This is the target, Immunity MXAN-0049 protein domain-containing protein from Bacteroidota: MYSLGPTTKKMEHKDFYLMSENYNRGSLNLIPKLHKELDINKLFRNEYVIDKTVEFIVNTGSKNFDMLNSGFPGVFLISKRLVDLLRKCNATGWDSIPTIIQGNEAIEYYLLTVTGRCSAIDYEMSESFLKAPFTTSGKSIEAKRGLYFDLKSWDGSDIFTPKESRFTFVTEKVKSLLLNSKVTNIAFENITKHEVY
This is the starting binder, a 76-residue minibinder: MSLIEEVKELLKENNDDAAEAKEKLVELFKKVSDDKELVDMAVNIFLKVLNGGEGASAKEAKILKKFIERFEEENA

Modelled complex:
């Protein structure tokens, strides 16, 4: 049996990050033109065999950041630069679908899909607390902190998604790569700090 | 009714049609701001937080707070 000595480290929830778009001003904001037969959840989870591109129309914005909101919560478009970075570092647990953005056809963007897996989030493990209301006239908000999952269910991928969610979790390796490469319009938050309302 | 509650009701009424829900939220949020880009950002954040239960990052929470405060000031 392989020893869990100093060259092997047991992963903990604090070693994972939620990856998302950062909402920088000027970012392309898109309207998806998805065929009604297609389920965005299945697309995100790479559960279709699709040979076709996915289409979008520019709504607002003009800046071609590396990460864009797709118009579907938790689903992102990534630039060819970002795709190449992930391939170069041999990041696992992701794939991509080519897109066409009407009104911005000179730049290659891909729909990020996530093939890495872990269990559903166990919100019983989250810290429950009362959050101050958004406004002085509002009521306190019941919230939970921490997106915890069964660590044994993690398939070992660098990029993965909990069952029945649109969260994209990444390892420190991916976070560091993308930050050090100065990928634009991307955000990382430790999953133990994420608040759900 | 607060903005959060109006958004929650819109999401419940349009649970099976994300595009229609987004369109209705844009019309609601135009009452708060004439900055179309900011409206679109806020709508996407509200859809993420309230429809998917995914919560909000610090930056997203700041945008949400600004919209909610503006809505309440204009309807006070």
């Amino acid at each position: 049996m392989y020893s869990l000595g100093p060259t092997t480290k047991k992963m903990e929830h604090k070693d994972f990050y939620l990856m998302s778009e950062n909402y920088n001003r000027g970012s392309l904001n898109l309207i998806p033109k998805l065929h009604k037969e297609l389920d965005i959840n299945k697309l995100f989870r790479n559960e279709y065999v699709i040979d076709k591109t996915v289409e979008f129309i520019v709504n607002t914005g003009s800046k071609n950041f590396d990460m864009l909101n797709s118009g579907f919560p938790g689903v992102f478009l990534i630039s060819k630069r970002l795709v190449d970075l992930l391939r170069k570092c041999n990041a696992t647990g992701w794939d991509s679908i080519p897109t066409i953005i009407q009104g911005n056809e000179a730049i290659e963007y891909y729909l990020l899909t996530v093939t890495g897996r872990c269990s559903a989030i166990d919100y019983e493990m989250s810290e429950s607390f009362l959050k101050a209301p958004f406004t002085t006239s509002g009521k306190s908000i019941e919230a939970k902190r921490g997106l915890y999952f069964d660590l044994k269910s993690w398939d070992g991928s660098d990029i993965f998604t909990p069952k029945e969610s649109r969260f994209t979790f990444v390892t420190e390796k991916v976070k560091s790569l993308l930050l050090n490469s100065k990928v634009t319009n991307i955000a990382f938050e430790n999953i133990t700090k994420h608040e759900v309302y | 009714m607060s903005l959060i509650e109006e958004v929650k009701e819109l999401l419940k009424e349009n649970n099976d049609d994300a595009a229609e829900a987004k369109e209705k939220l844009v019309e609601l949020f135009k009452k708060v701001s004439d900055d179309k880009e900011l409206v679109d950002m806020a709508v996407n954040i509200f859809l993420k937080v309230l429809n998917g239960g995914e919560g909000a990052s610090a930056k997203e929470a700041k945008i949400l707070k600004k919209f909610i405060e503006r809505f309440e000031e204009e309807n006070a």

Where does the binder sit? It covers a patch built mostly from the target's strands and loops. One part is polar, with Asn29, Asn59, Thr60 and Asn69. Around it lie aromatic residues and a proline: Tyr23, Phe72, Pro73, Phe134, Phe167 and Tyr197. Two arginines, Arg25 and Arg166, add positive charge. At the start, the binder's Asp35 and Glu37 form salt bridges with Arg25, and its helix 4 lies along Phe134 and Thr135. Every structure and every change in binding described here comes from a computational model; none has been measured. "The template" means the best design so far, and each variant is built on it.

What happens when Lys30→Ser in helix 2, Asp40→Ala in helix 3 and Ala56→Pro in a loop are made together? The variant is predicted to be strongly beneficial, and all three changes enter the template. Asp40 had hydrogen bonds to the target's Asn59 and Thr60; Ala40 gives these up but still packs on Asn29. Pro56 keeps the contact with Tyr197, and residue 30 touches nothing steadily in either form. Nearby, Glu54 gains a hydrogen bond to His194. Perhaps a small, uncharged residue suits position 40 better than a buried charge, but the three changes are not separated.

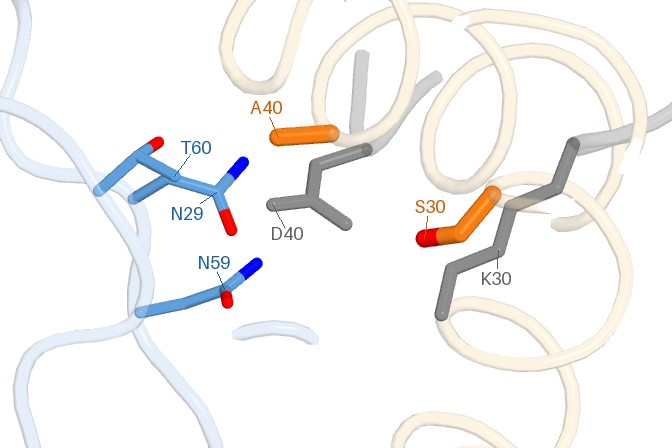
Asp40→Ala and Lys30→Ser, with the old side chains in gray, the new ones in orange and the target's Asn29, Asn59 and Thr60 in blue. In every panel, a dashed line is a polar contact in that particular model; the discussion ignores those that don't recur across predictions.

What if Ala40→Ser and Lys48→Trp in helix 3 are joined by Leu64→Ser in helix 4? This one is predicted to be strongly deleterious, and the template stays as it was. Before the changes, Ala40 packs on the target's Asn29, Lys48 only grazes Pro73, and Leu64 packs on Phe134. Afterwards the model finds no placement it trusts, so the new contacts cannot be read. Ser64 is smaller and more polar than leucine, which may weaken the hold on Phe134.

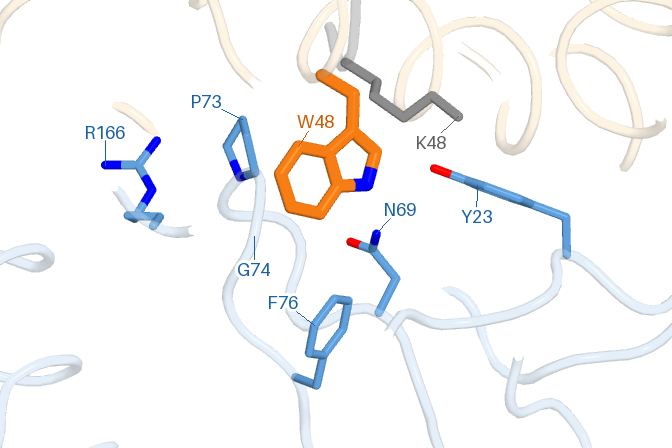
Lys48→Trp, near the target's Tyr23, Asn69, Pro73, Gly74, Phe76 and Arg166.

Can two positions in helix 3 become leucine, through Glu37→Leu and Val49→Leu? The pair is predicted to be strongly deleterious and is dropped. Glu37 had a salt bridge with the target's Arg25 and a hydrogen bond to the backbone of Gly26, while Val49 packed on Tyr197. No reliable pose emerges for the variant. Leucine has no charge to offer Arg25, a likely part of the loss, though Val49→Leu may contribute as well.

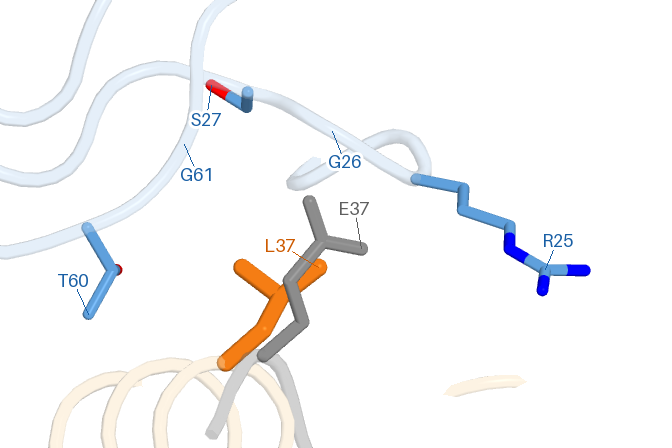
Glu37→Leu, beside the target's Arg25, Gly26, Ser27, Thr60 and Gly61.

How does the design respond to Leu38→Met in helix 3 with Glu69→Ser in helix 4? The prediction is strongly deleterious, so the template is unchanged. The contacts do little to explain it. Leu38 touches the target's Arg25 only lightly, and Met38 does the same. Glu69 has a faint contact with Thr135, which Ser69 loses. The cause may lie within the binder itself, but the contacts cannot show that.

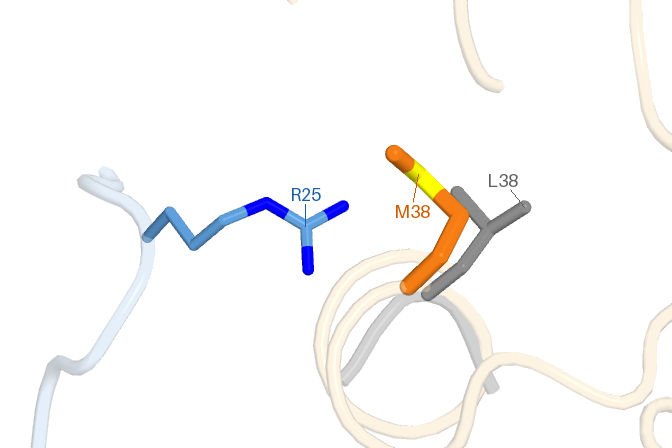
Leu38→Met, near the target's Arg25.

Do milder swaps that keep the charge, Lys22→Arg in helix 2 and Glu54→Asp in a loop, behave differently? They too are predicted to be strongly deleterious, and neither is kept. Lys22 had hydrogen bonds to the target's Asn29 and to the backbone of Leu30; Arg22 bonds to the backbone of Gly71 instead. Asp54 still packs on Phe167 but loses the hydrogen bond to His194, perhaps because its side chain is shorter. The binder's Gly53 also loses a backbone bond with Tyr197.

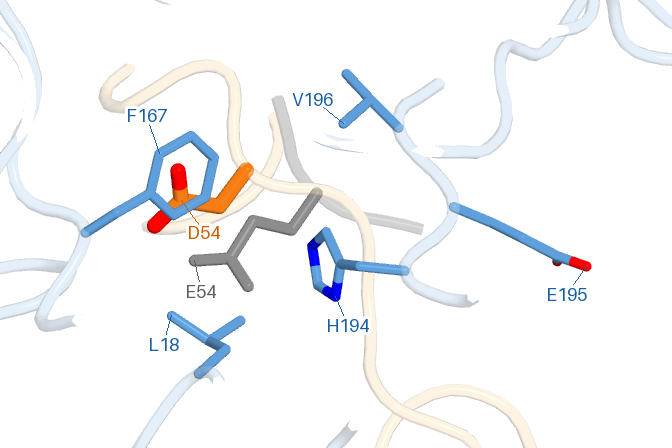
Glu54→Asp, near the target's Leu18, Phe167, His194, Glu195 and Val196.

What do four changes do at once: Ala18→Gly in helix 2, Leu47→Met in helix 3, Pro56→Leu in a loop and Lys65→Ala in helix 4? Together they are predicted to be deleterious, and the template stands. Gly18 loses the packing that Ala18 had on the target's Phe72, as might be expected when the side chain is removed. Leu56 still packs on Tyr197, and residues 47 and 65 make only light contacts before and after. The side chain of Glu54 lets go of His194, although its backbone now bonds there.

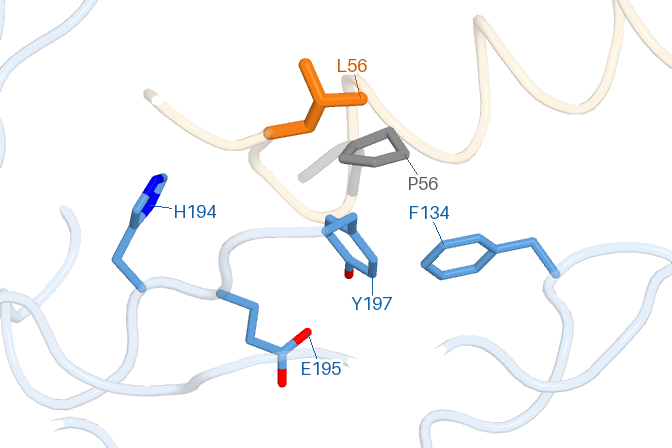
Pro56→Leu, near the target's Phe134, His194, Glu195 and Tyr197.

And if the same loop position takes a charge, with Pro56→Lys alongside Val26→Leu in helix 2 and Leu38→Ile in helix 3? The variant is predicted to be strongly deleterious and goes no further. Lys56 exchanges packing on the target's Tyr197 for a hydrogen bond to it. Ile38 now packs on Arg25, and Leu26 still makes only light contact, near Asn59. Glu54 and Gly53 lose their bonds to His194 and Tyr197. Losing proline's nonpolar contact may matter here, but the other two changes could share the blame.

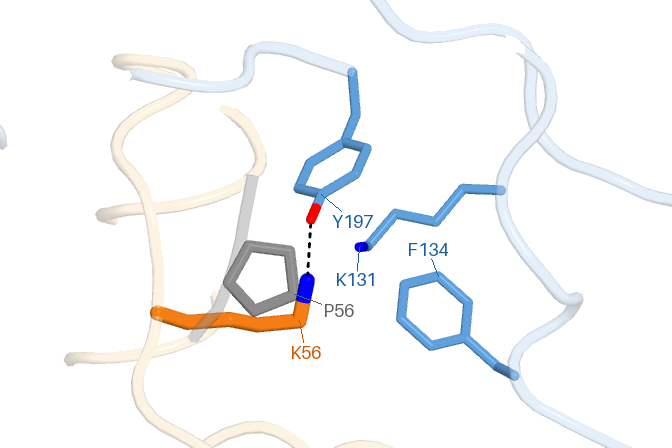
Pro56→Lys, near the target's Lys131, Phe134 and Tyr197.

What follows from Leu38→Arg and Val49→Ile in helix 3 with Ile68→Leu in helix 4? A strongly deleterious effect is predicted, and the template is retained. Arg38 sits close to the target's Arg25, and two positive charges should repel. That can be only part of the story at this position, since uncharged replacements there also came with losses. Ile49 gives up the packing on Tyr197, and Leu68 holds Phe134 but not Thr135. New hydrogen bonds from Glu72 to Thr135 and Ser137 do not make up for this in the prediction.

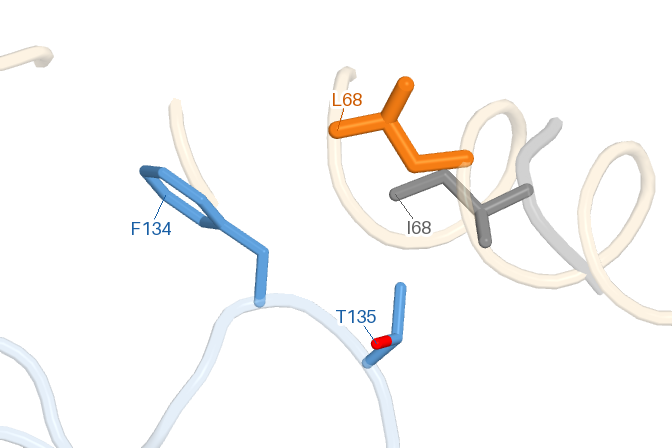
Ile68→Leu, near the target's Phe134 and Thr135.

Suppose helix 2 takes Ala18→Glu while helix 3 takes Asn44→Asp: what then? This variant is predicted to be strongly beneficial, and both changes join the template. Ala18 packed on the target's Phe72; Glu18 keeps that contact and adds a salt bridge with Arg166. Asn44 had only brushed Asn29 and Asn69, whereas Asp44 hydrogen-bonds to Asn29. The gain fits a negative charge meeting a positive one at Arg166, though the share owed to each change is unknown.

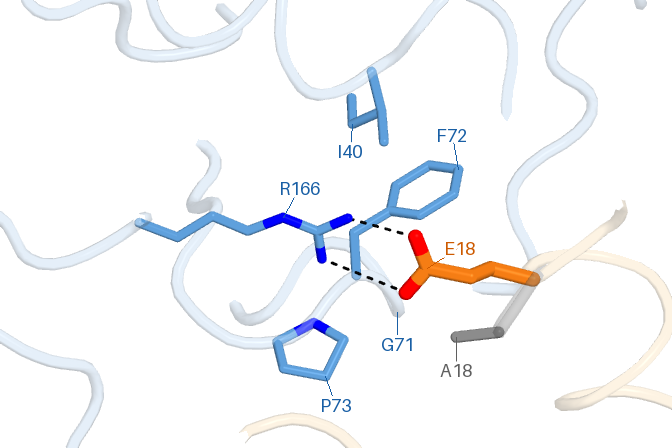
Ala18→Glu, near the target's Ile40, Gly71, Phe72, Pro73 and Arg166.

What becomes of the new template with Lys22→Val in helix 2, Asp35→Glu and Glu54→Leu in loops, and Leu64→Trp in helix 4? The combination is predicted to be strongly deleterious, and none of it is carried forward. The whole binder shifts on the target. Val22 cannot replace lysine's hydrogen bonds to Asn29 and the Leu30 backbone. Glu35 loses the salt bridge with Arg25, and Trp64 loses Phe134. Leu54 finds new packing on Pro73, Gly74, Arg166 and Phe167, but Glu54's bond to His194 is gone.

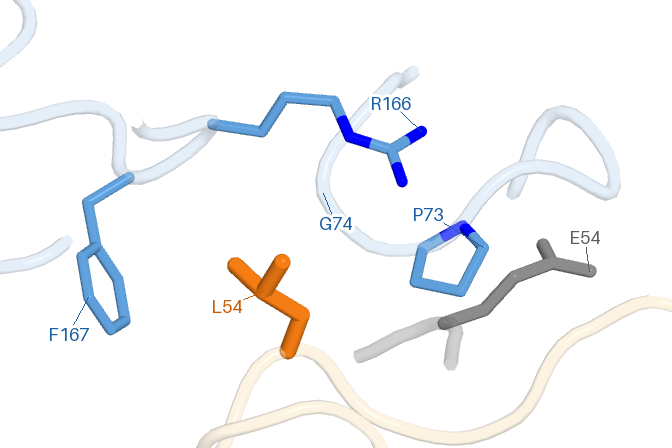
Glu54→Leu, with the old binder laid onto the new pose, near the target's Pro73, Gly74, Arg166 and Phe167.

Does helix 2 accept larger side chains at two places, Ala19→Leu and Val26→Lys? The pair is predicted to be deleterious, so the template keeps alanine and valine. Yet some contacts grow: Leu19 packs on the target's Phe72 as well as Pro32, and Lys26 hydrogen-bonds to Asn59. Meanwhile Lys22 trades its bond to Asn29 for one to the backbone of Gly71, and Glu23 no longer packs on Ile31. These mixed contacts do not settle why the variant falls behind.

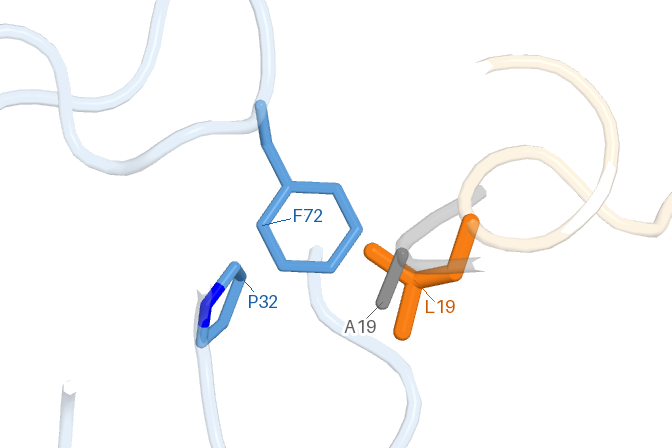
Ala19→Leu, near the target's Pro32 and Phe72.

What if Ala19→Leu comes in different company: Glu9→Lys in helix 1, Gly52→Ile at the end of helix 3 and Leu64→Met in helix 4? Now the variant is predicted to be beneficial, and all four changes enter the template. Leu19 again reaches the target's Pro32 and Phe72. Gly52 barely met Pro73, while Ile52 packs on both Pro73 and Arg166, probably because it has far more nonpolar surface. Met64 keeps the packing on Phe134, and residue 9 has no steady contact either way. No single change can claim the gain.

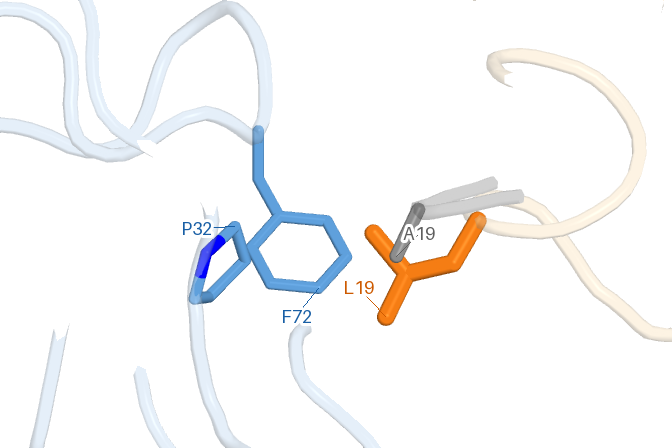
Ala19→Leu in this second setting, near the target's Pro32 and Phe72.

Can the template take Glu18→Asp in helix 2, Met41→Phe in helix 3 and Glu69→Tyr in helix 4? It is predicted to suffer a strongly deleterious effect, and the changes are discarded. Asp18 touches neither Phe72 nor Arg166 of the target, and its shorter side chain may be the reason. Phe41 packs on Tyr23 and Asn24, and Tyr69 adds Phe134 to Thr135, so the aromatic residues do find contacts. Elsewhere, the binder's Ile4 loses Phe134 and Leu47 loses Pro73.

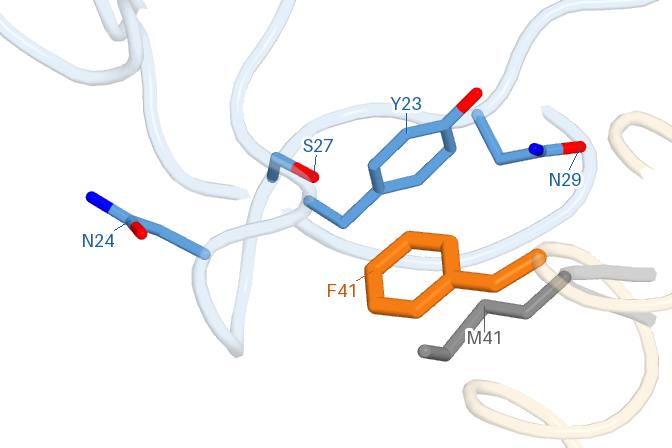
Met41→Phe, near the target's Tyr23, Asn24, Ser27 and Asn29.

What is lost or gained when helix 2 returns to alanine, with Glu18→Ala and Leu19→Ala, and helix 4 takes Glu74→Lys? The variant is predicted to be deleterious, and the template holds. Ala18 packs on the target's Pro73 but has no charge for Arg166. Ala19 keeps Pro32, gains His35 and loses Phe72. Residue 74 touches nothing steadily. Glu20 picks up a hydrogen bond to His35 and a salt bridge with the target's Lys36, but these do not rescue the prediction.

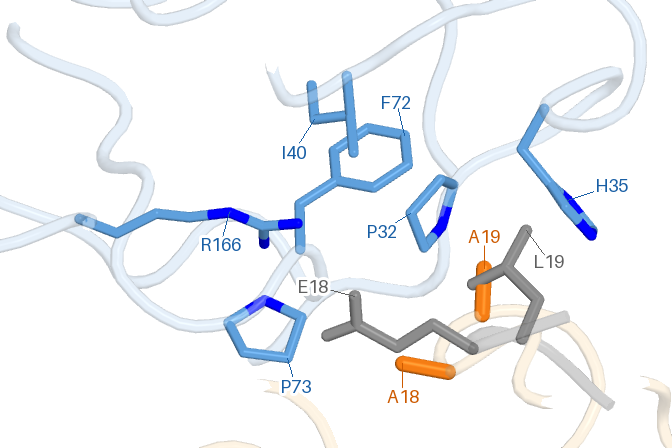
Leu19→Ala and Glu18→Ala, near the target's Pro32, His35, Ile40, Phe72, Pro73 and Arg166.

How do Met41→Phe and Lys48→Val in helix 3 fare with Glu54→Tyr in a loop and Lys59→Ile in helix 4? They are predicted to be strongly deleterious together, and the template is kept. Phe41 widens its packing to the target's Tyr23, Asn24 and Arg25, Val48 stays on Pro73, and Tyr54 hydrogen-bonds to the backbone of Arg166. Ile59, however, loses the bond that Lys59 made to the backbone of Tyr23, since its side chain cannot hydrogen-bond. Whether that outweighs the new contacts is uncertain.

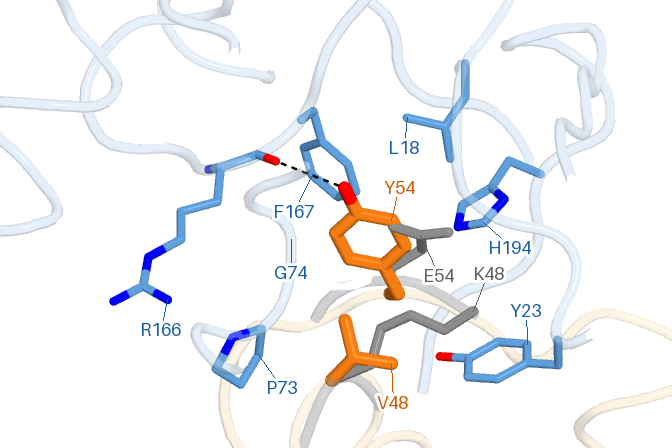
Glu54→Tyr and Lys48→Val, near the target's Leu18, Tyr23, Pro73, Gly74, Arg166, Phe167 and His194.

And what of Glu18→Ala in helix 2 with Ala40→Asp and Ile52→His in helix 3? This variant is predicted to be strongly deleterious, and nothing from it is adopted. Asp40 regains hydrogen bonds to the target's Asn59 and Thr60, much as the starting residue had. Ala18 gives up the salt bridge with Arg166, and His52 swaps Arg166 for Phe167 while staying on Pro73. Losing the negative charge opposite Arg166 is a plausible cost, but the three changes cannot be told apart.

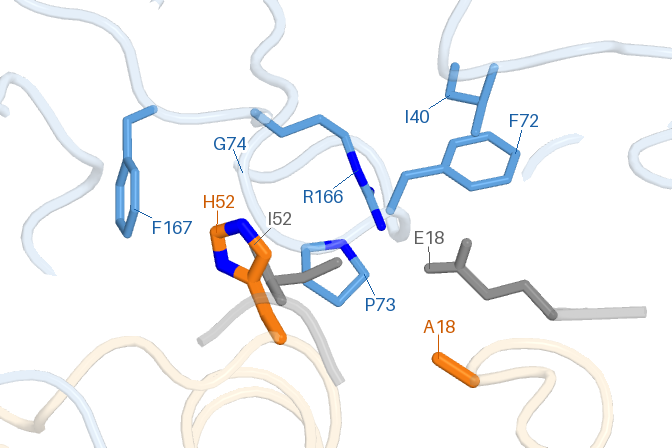
Ile52→His and Glu18→Ala, near the target's Ile40, Phe72, Pro73, Gly74, Arg166 and Phe167.

Which design stands at the end? It is the template that gained Glu9→Lys, Ala19→Leu, Gly52→Ile and Leu64→Met, on top of the two earlier sets of changes. It is predicted to bind far better than the start: MSLIEEVKKLLKENNDDELEAKEKLVELFSKVSDDKELVAMAVDIFLKVLNIGEGPSAKEAKIMKKFIERFEEENA

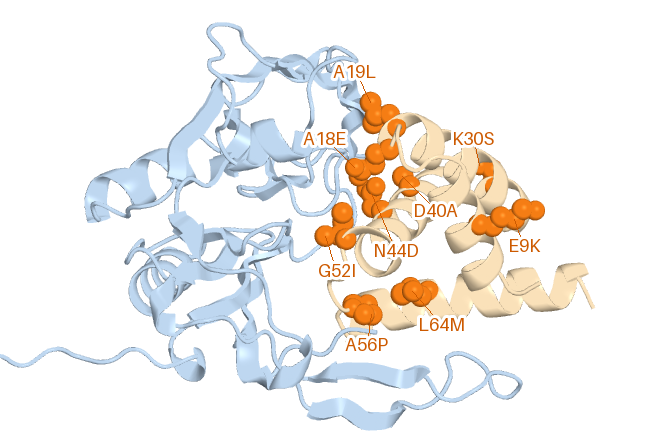
The whole final complex, with the target in pale blue, the binder in pale orange and the side chains that differ from the start as orange spheres.

So what does this target want from a binder? The predictions favor a negative side chain long enough to reach Arg166: Glu18 does so, while aspartate, alanine and glycine at that position all appear in weaker variants. Beside it, nonpolar Leu19 and Ile52 cover Pro32, Phe72 and Pro73, though Leu19 has helped in only one of two settings. In the middle, small Ala40 rests on Asn29 and Asp44 hydrogen-bonds to it; serine and aspartate at position 40 came with losses, even though aspartate made more hydrogen bonds.

Around Tyr23 and Arg25, the predictions favor keeping Met41, Glu37 and Leu38, and avoiding a positive charge at position 38. Lys22 and Lys59 are best left as lysines that can bond to the target's backbone. Toward Tyr197 and His194, Val49, Glu54 and Pro56 have no better replacement among those tried. Along Phe134, helix 4 wants nonpolar residues such as Met64 and Ile68; serine and tryptophan at position 64 both came with losses. Most of these changes were made in groups, so each lesson is a lean, not a proof. The broader one is that a new contact, even a hydrogen bond, is no promise of a better predicted binder.